# Reading an antibody interface with an F5/8 type C domain-containing protein

The target, an F5/8 type C domain-containing protein from Actinomycetes: MTKTARTVKRTGALVAAAAAAALAFPAQAHAAAVACGGGVSTQNIGAQGCISAERWKDGKIFWRDITAHALITNSRSHASWVEYEAYLHVQGDGDDWMKMGSGRTIVQRRSTVGPIAIATSTRICGPVKITIRVHVRPAGGAWSNWSSAATSQCQT

The starting antibody Fv: VH: QVQLQQSGAELVRAGSSVKMSCKASGYTFTNHGLNWVKQRPGQGLEWIGYIQVEFDTASYNEKFKGKTTLTVDRSSSTAYMQLRSLTSEDAAVYFCARPPQKTNLFFARLLESWGQGTTLTVSS VL: DIQMTQTTSSLSASLGDRVTISCRASQDIVYYFNWYQQKPDGTVKLLIYYTDYLESGVPSRFSGSGSGTDYSLTISNLEHEDIATYFCQQAYRKPGTFGGGTKLEIK

Folding the sequences together gives this model.
């Protein structure tokens, strides 16, 4: 049998999907803390980009699952489809932002959903700061400014 | 088994362009990115760039931004690198190399599996 | 860019020898360091990643070590198949950079 990539833990990155219930994370206890950046808005759709980092070990290497989330508020009087995108920057990589993922969700009138997990990137634990940025729009509308959040350094 | 089959040797006139290919097999093409690496005779290796196959988006070494374009055709599991405005400095062997799974930019710099290389000769 | 220096460009040794290849980074790269082997026919493979982890299928006579700016590859009990050029690489910052290579030959 051909060995796939590293013996990197096949994480439950998938578990972060679709926290649509307008409440906390779908996963129960022990979810990584979520840190959120400043709010942004466009056309009465608001958002905060949020980051979580779950640390885990495989062999002698500590890893972290970096998840970008969107916390989305619909201030309109009707339900709206909201589109979102997330990008990731590694400290020291200049102005190079790599796409993590995108999606869309319906947000009921005068409601907040999330933080919705957008995408997860698995990385070696180390001293570099990881920053994510998120922006949103109502479907067919204008993109908001970026909302950014960053990790602290990761203990080895 | 993972294979990266690169296109054959090229002899190309200075000033023109060339497009070489890297066909992937033995894995889900969109689960990994692809790197390209240059090796001039008697010299070390230089990283050219990385393409996120899933999103068809590339990140380049600044030295190569005006020289190279990285693309993919997901339907044929093939990556392409185009070099433009060829000079004698472009004569080299070019490798494609697959990092571990797409979830880690750190992995984009770890070149787990390599193609056999494509030799480019530039004529004046 | 982070400079990676392999001051020894060529190294001759006898079968059965223990050889060490050194690589120095221009700044601390915090174990984000790999070794690659290029055989005489031009094929390249990953040997060691993250300073001292052996890639699957690599013989245990290969080992890596180092920290900070100073890293090394050790080949114990040298065999004929180990004739190759060895490249170090930092994976800490973009662009990932390589050393100039150390060509290993048998006396």
């Amino acid at each position: 049998m051909t060995k796939t990539a590293r013996t990197v833990k096949r994480t439950g990155a998938l578990v972060a999907a679709a926290a649509a219930a307008a409440l906390a994370f779908p996963a129960q206890a022990h979810a990584a803390a979520v840190a959120c950046g400043g709010g942004v808005s466009t056309q009465n759709i608001g958002a905060q980009g949020c980051i979580s980092a779950e640390r885990w070990k495989d062999g002698k290497i500590f890893w972290r699952d970096i998840t970008a989330h969107a916390l989305i508020t619909n201030s309109r009087s009707h339900a709206s489809w909201v589109e979102y995108e997330a990008y990731l920057h590694v400290q020291g990589d200049g102005d190079d932002w790599m796409k993590m993922g995108s999606g869309r969700t319906i947000v009921q009138r005068r409601s907040t959903v999330g933080p919705i997990a957008i995408a997860t990137s698995t990385r070696i634990c180390g001293p570099v700061k990881i920053t994510i940025r998120v922006h949103v729009r109502p479907a067919g509308g204008a993109w908001s400014n970026w909302s950014s959040a960053a990790t602290s350094q990761c203990q080895t | 088994q993972v294979q990266l089959q690169q296109s054959g040797a090229e002899l190309v006139r200075a000033g023109s362009s060339v497009k070489m290919s890297c066909k992937a097999s033995g894995y889900t093409f969109t689960n990994h990115g692809l790197n390209w690496v240059k090796q001039r005779p008697g010299q070390g290796l230089e990283w050219i760039g990385y393409i996120q196959v899933e999103f068809d988006t590339a990140s380049y070494n600044e030295k190569f931004k005006g020289k190279t374009t990285l693309t993919v055709d997901r339907s044929s599991s093939t990556a392409y690198m185009q070099l433009r405005s060829l000079t004698s400095e472009d004569a080299a062997v070019y490798f494609c190399a697959r990092p571990p799974q797409k979830t880690n930019l750190f992995f984009a710099r770890l070149l787990e599996s390599w193609g056999q290389g494509t030799t480019l000769t530039v004529s004046s | 860019d982070i400079q990676m220096t392999q001051t020894t460009s060529s190294l001759s040794a006898s079968l059965g020898d223990r050889v060490t290849i050194s690589c120095r980074a221009s700044q601390d790269i915090v174990y984000y360091f790999n070794w690659y082997q290029q055989k005489p026919d031009g094929t390249v493979k990953l040997l060691i990643y993250y300073t001292d982890y052996l890639e699957s299928g690599v013989p245990s006579r290969f080992s890596g070590s180092g920290s900070g700016t100073d890293y090394s590859l050790t080949i114990s009990n040298l065999e004929h198949e180990d004739i190759a050029t060895y490249f170090c690489q930092q994976a800490y910052r973009k662009p990932g950079t390589f050393g100039g290579g150390t060509k290993l030959e048998i006396k």

Antibody residues are marked heavy or light and numbered sequentially along each chain; unmarked residues are the target's.

The site combines hydrophobic strand residues with charged loops. Initially, the heavy chain covers Met98, Met100 and Trp63, the light chain covers Ile61 and Pro127, and both reach Ile124. Salt bridges engage Arg6, Lys60, Asp93 and Asp96.

Each round mutates the baseline, the best design so far. All structures and binding changes are computed, with no measurement to confirm them.

## Round 1: glutamate in place of heavy Gln52, valine in place of heavy Thr103, threonine in place of light Tyr32

Q: Is this variant expected to keep, gain or lose binding?

A: It is predicted to lose binding. Heavy Glu52 drops the hydrogen bond to Lys99's backbone, and heavy Val103 loses those to Ser121 and Thr122. Light Thr32 meets Ile124 as the pose shifts. No single mutation can be blamed.

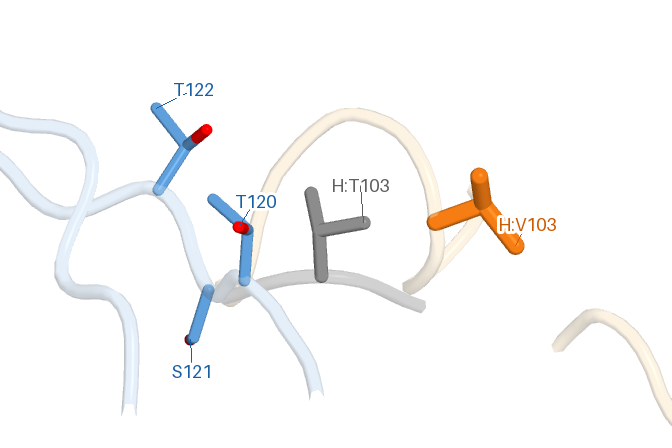
Valine in place of heavy Thr103 near Thr120, Ser121 and Thr122, with the old side chain gray, the new orange and the target blue. Here and below, any dashes link polar atoms that lie close in one sampled model; the description keeps to bonds found in a majority of the models.

## Round 2: arginine in place of heavy Thr103

Q: Can this variant out-bind the baseline?

A: No, a tie is predicted. The hydrogen bonds to Ser121 and Thr122 survive, probably because they use the antibody's backbone.

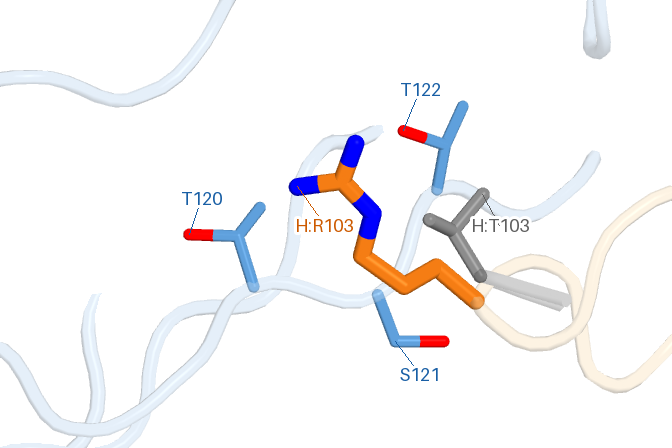
Arginine in place of heavy Thr103, near Thr120, Ser121 and Thr122.

## Round 3: leucine in place of heavy Ala108

Q: Is it correct that this variant outperforms the baseline?

A: Yes, it is predicted to bind better and becomes the baseline. Alanine has no lasting contact, whereas leucine rests against Met98. The longer nonpolar side chain plausibly helps bury the methionine.

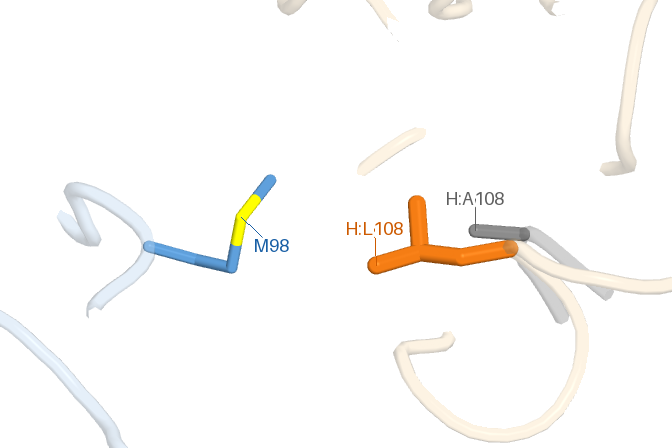
Leucine in place of heavy Ala108, near Met98.

## Round 4: glutamine in place of heavy Phe107

Q: Does this mutation improve complementarity?

A: No, modelled binding is about unchanged. The pose shifts, and packing against Trp63 and Ile124 gives way to a hydrogen bond with Ile124's backbone, perhaps an even trade.

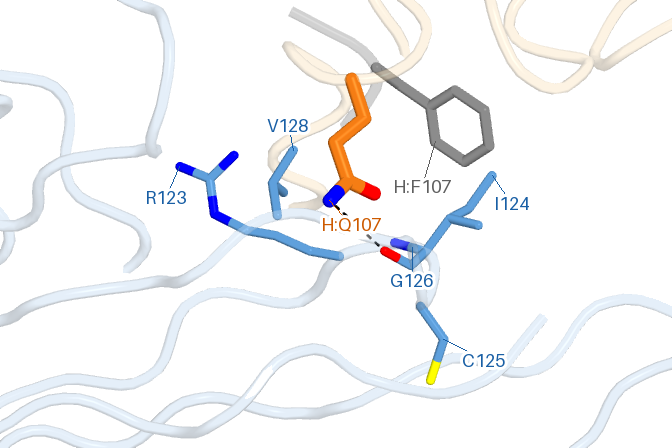
Glutamine in place of heavy Phe107, poses overlaid, near Arg123, Ile124 and Cys125.

## Round 5: arginine in place of heavy Thr103, revisited

Q: With heavy Leu108 present, how does this mutation affect the favorability of binding?

A: It is computed to stay level. The backbone hydrogen bond with Thr122 disappears this time, suggesting that it is dispensable.

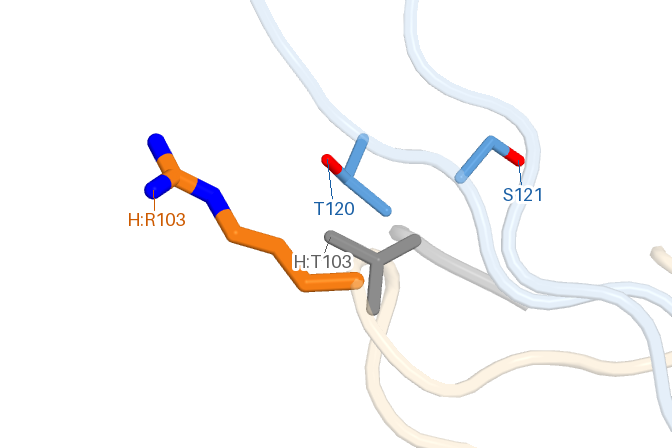
Arginine in place of heavy Thr103, near Thr120 and Ser121.

## Round 6: tyrosine in place of light Val30

Q: True or false: this mutation would favor binding.

A: False; predicted binding is similar, so valine stays. Either residue lies against Pro127, and hydrogen bonds gained elsewhere bring no evident benefit.

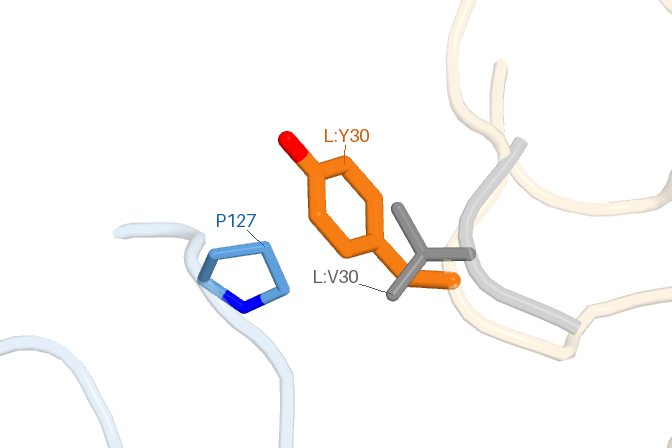
Tyrosine in place of light Val30, near Pro127.

## Round 7: tyrosine in place of light Val30, methionine in place of light Tyr32, arginine in place of light Tyr53

Q: Should we expect this combination to keep, gain or lose binding?

A: A gain is predicted, and all three mutations enter the baseline. In a shifted pose, light Tyr30 reaches Thr156 as well as Pro127. Light Met32 nestles against Ile61, Trp63 and Ile124, whereas tyrosine only grazed the target. Light Arg53 exchanges Ile61 packing for a salt bridge to Asp58 and a hydrogen bond to its backbone.

Flexible methionine plausibly suits the hydrophobic patch, and arginine its acidic edge. Light Tyr30 alone ties, so the gain probably needs at least one of its companions.

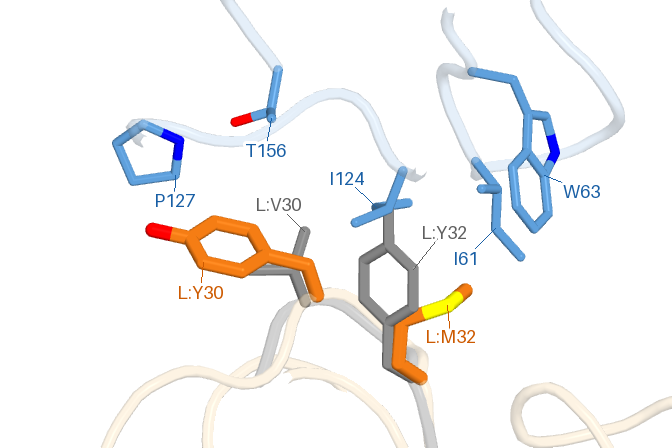
Methionine in place of light Tyr32 and tyrosine in place of light Val30, poses overlaid, near Ile61, Trp63, Ile124, Pro127 and Thr156.

## Round 8: leucine in place of heavy Phe106, tryptophan in place of light Tyr30, glutamine in place of light Glu55

Q: Can these mutations beat the baseline?

A: No, they tie in predicted binding. Heavy Leu106 meets Arg123, whereas phenylalanine only skimmed Thr122. Light Trp30 keeps Pro127 but loses Thr156, and neutral light Gln55 forfeits a salt bridge to Lys3. These changes may cancel.

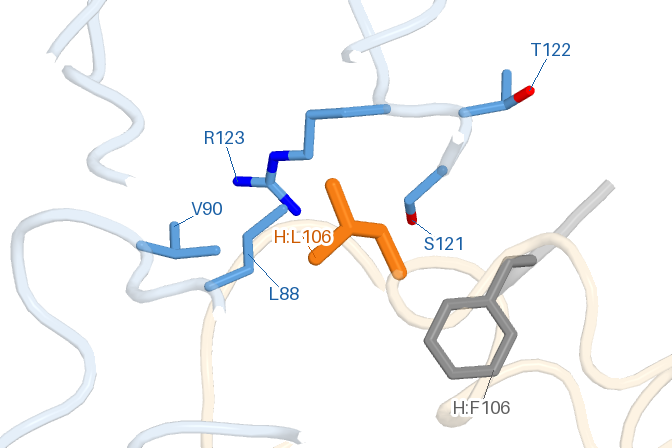
Leucine in place of heavy Phe106, poses overlaid, near Leu88, Thr122 and Arg123.

## Round 9: leucine in place of heavy Phe107, valine in place of light Tyr31, tyrosine in place of light Arg53

Q: Is it fair to say that this variant outperforms the baseline?

A: No, it is predicted to underperform. Heavy Leu107 leaves Trp63, light Val31 leaves Lys60 and Ile61, and light Tyr53 loses the bonds to Asp58. Shorter reach and lost charge may both contribute.

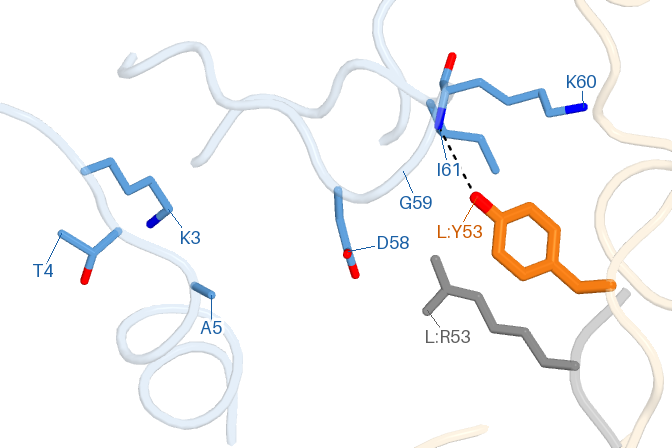
Tyrosine in place of light Arg53, near Asp58, Lys60 and Ile61.

## Round 10: asparagine in place of heavy Leu105

Q: Does asparagine improve the fit?

A: No, modelled binding worsens. Leucine sits against Thr4 and Thr122; asparagine instead meets Val90 and hydrogen-bonds to Arg123. The pose shifts, and light Tyr31 leaves Lys60 and Ile61. The new polar contact apparently does not repay the rearrangement.

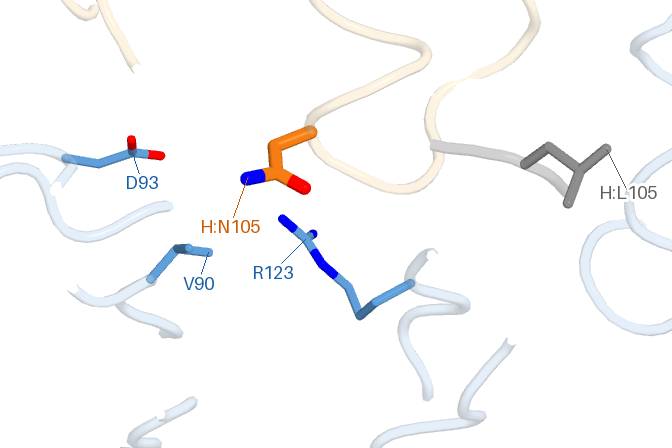
Asparagine in place of heavy Leu105, poses overlaid, near Val90, Asp93 and Arg123.

## Round 11: leucine in place of light Tyr30, methionine in place of light Tyr50, tyrosine in place of light Lys94

Q: What happens to the favorability of binding?

A: It is computed to fall. Light Leu30 loses packing against Pro127 and Thr156, while light Met50 keeps Trp63 but releases Ile61. Light Tyr94 still touches Asp93 but lacks lysine's hydrogen bond there and its salt bridge to Asp96. Removing positive charge beside this acidic loop may hurt, though that effect is not isolated.

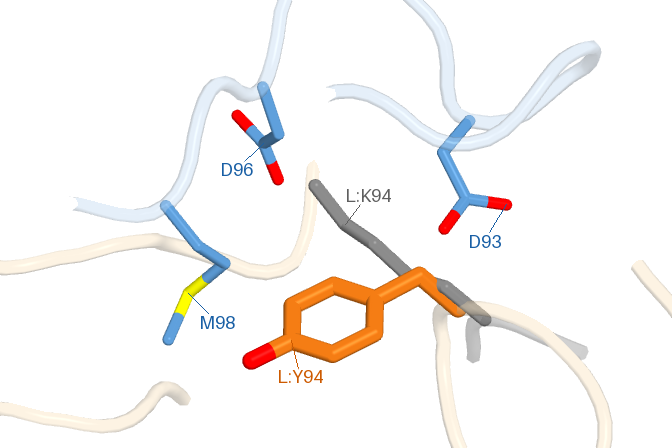
Tyrosine in place of light Lys94, near Asp93, Asp96 and Met98.

## Round 12: leucine in place of light Tyr31

Q: True or false: leucine here would favor binding.

A: False; it is predicted to disfavor binding. Contact with Lys60 and Ile61 vanishes, the pose shifts, and light Met32 leaves Ile61 and Trp63. Valine also loses contact here in round 9, suggesting that the ring's reach matters more than hydrophobicity alone.

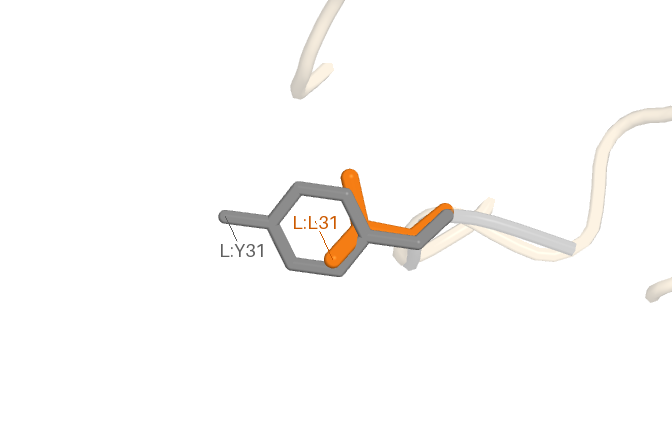
Leucine in place of light Tyr31, poses overlaid, with no target residue close enough to draw.

## Round 13: leucine in place of heavy Phe106, arginine in place of heavy Phe107, phenylalanine in place of light Arg93

Q: Is this variant likely to keep, gain or lose binding?

A: It is expected to keep it. Light Phe93 surrenders arginine's bonds to Gln91, Gly92 and Asp93. However, heavy Leu106 gains packing against Leu88 and Ser121 through Arg123, while heavy Arg107 retains Trp63 and adds Thr122, possibly compensating.

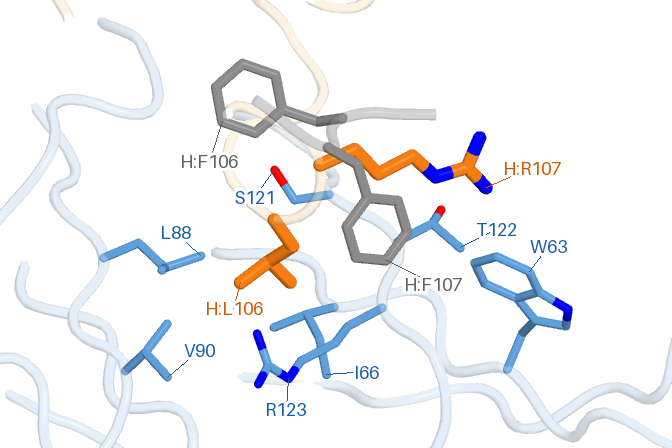
Arginine in place of heavy Phe107 and leucine in place of heavy Phe106, near Trp63, Leu88, Thr122 and Arg123.

## Round 14: asparagine in place of light Tyr30, leucine in place of light Tyr49, phenylalanine in place of light Tyr50

Q: Can this combination out-bind the baseline?

A: No, the prediction is a tie. Light Phe50 preserves packing against Ile61 and Trp63, so the hydroxyl seems optional. Light Asn30 leaves Pro127 and Thr156, light Leu49 leaves Lys3, and salt bridges to Lys3 and Asp93 lapse elsewhere. The contacts do not explain why this costs so little.

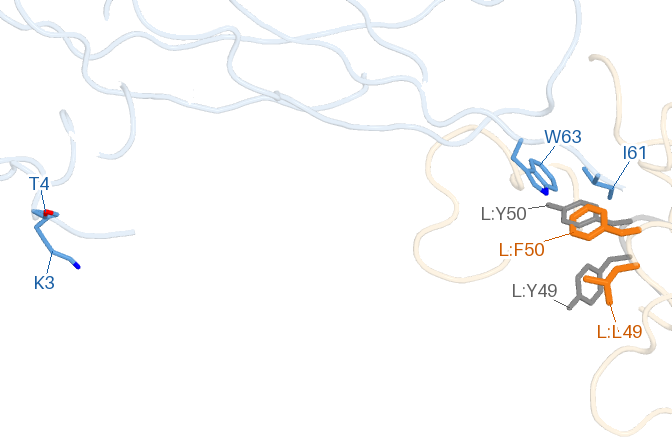
Phenylalanine in place of light Tyr50 and leucine in place of light Tyr49, near Lys3, Ile61 and Trp63.

## Round 15: glutamate in place of light Arg93

Q: Is it correct that glutamate outperforms arginine here?

A: No, predicted binding is far worse. Arginine hydrogen-bonds to the backbones of Gln91 and Gly92 and pairs with Asp93; glutamate merely brushes Asp93. Light Met32 also leaves Ile61 and Trp63. Round 13 loses the same bonds yet ties, so the difference may be charge repulsion, the absence of compensating mutations, or both.

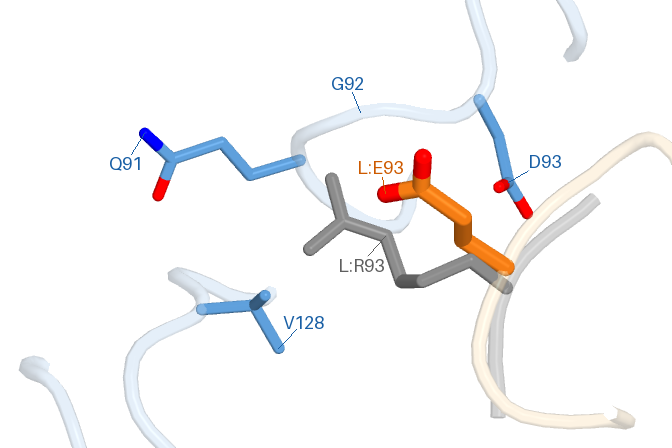
Glutamate in place of light Arg93, near Gln91, Gly92 and Asp93.

## Round 16: aspartate in place of light Glu55

Q: Does aspartate improve complementarity?

A: No, modelled binding is essentially unchanged. Both acids form a salt bridge with Lys3, whose flexibility probably accommodates the shorter side chain.

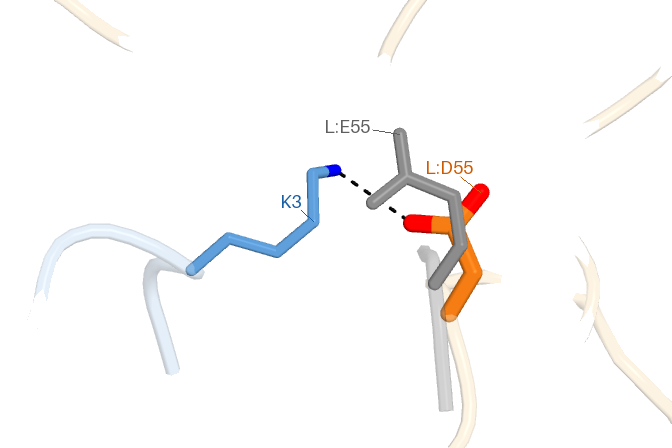
Aspartate in place of light Glu55, near Lys3.

## Round 17: aspartate in place of heavy Ser59, phenylalanine in place of heavy Leu105, glutamine in place of light Tyr49

Q: How does the favorability of binding respond?

A: It is predicted to hold steady. Heavy Asp59 replaces a hydrogen bond to Asp96 with a like-charge encounter, but gains Met98. Heavy Phe105 moves from Thr4 and Thr122 to Met98 and Ser121, and light Gln49 hydrogen-bonds to Met1's backbone instead of Lys3's. New packing may offset the repulsion.

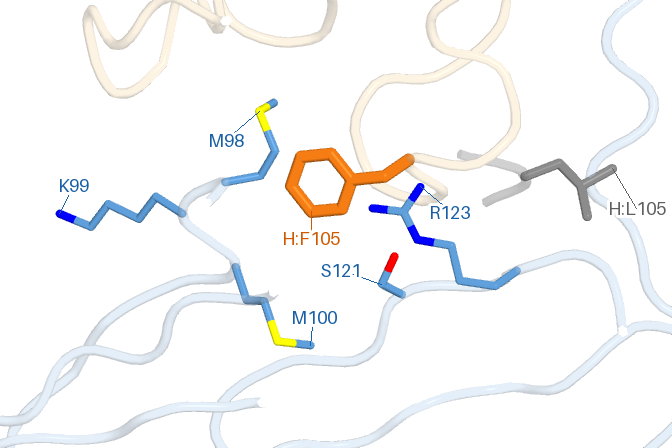
Phenylalanine in place of heavy Leu105, poses overlaid, near Met98, Met100 and Ser121.

## What this target wants from a binder

The best design overall comes from round 7 and carries heavy Leu108 with light Tyr30, light Met32 and light Arg53: VH: QVQLQQSGAELVRAGSSVKMSCKASGYTFTNHGLNWVKQRPGQGLEWIGYIQVEFDTASYNEKFKGKTTLTVDRSSSTAYMQLRSLTSEDAAVYFCARPPQKTNLFFLRLLESWGQGTTLTVSS VL: DIQMTQTTSSLSASLGDRVTISCRASQDIYYMFNWYQQKPDGTVKLLIYYTDRLESGVPSRFSGSGSGTDYSLTISNLEHEDIATYFCQQAYRKPGTFGGGTKLEIK

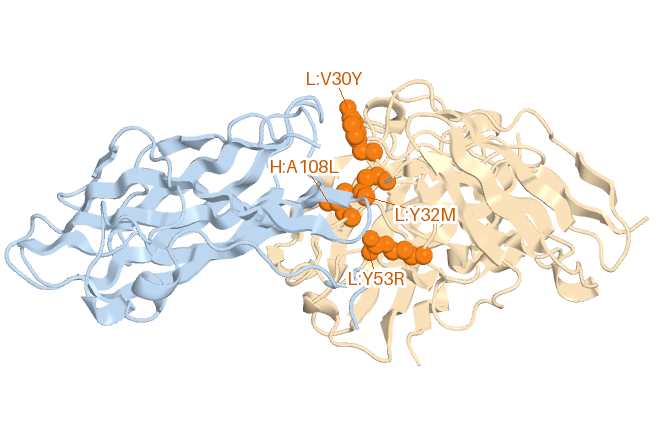
The final complex, with the target pale blue, the antibody pale orange and side chains that differ from the start as orange spheres.

The predictions favor hydrophobic packing bordered by complementary charges. Around Ile61, Trp63 and Ile124, that means aromatic rings at light positions 31 and 50 and flexible light Met32, with light Arg53 facing Asp58. The acidic loop bearing Asp93 and Asp96 appears to suit positive light Arg93 and light Lys94.

Heavy Tyr50, heavy Gln52 and heavy Phe55 cover the strand from Met98 to Met100. The predictions also favor a hydrophobic residue at heavy position 105 and leucine over alanine at heavy position 108, although the latter's Met98 contact does not persist in the final pose. Heavy position 103 and light positions 30, 49 and 55 appear more tolerant.

Above all, the predictions argue against an acid at light position 93. They also disfavor smaller aliphatic residues in place of light Tyr31 and asparagine in place of heavy Leu105.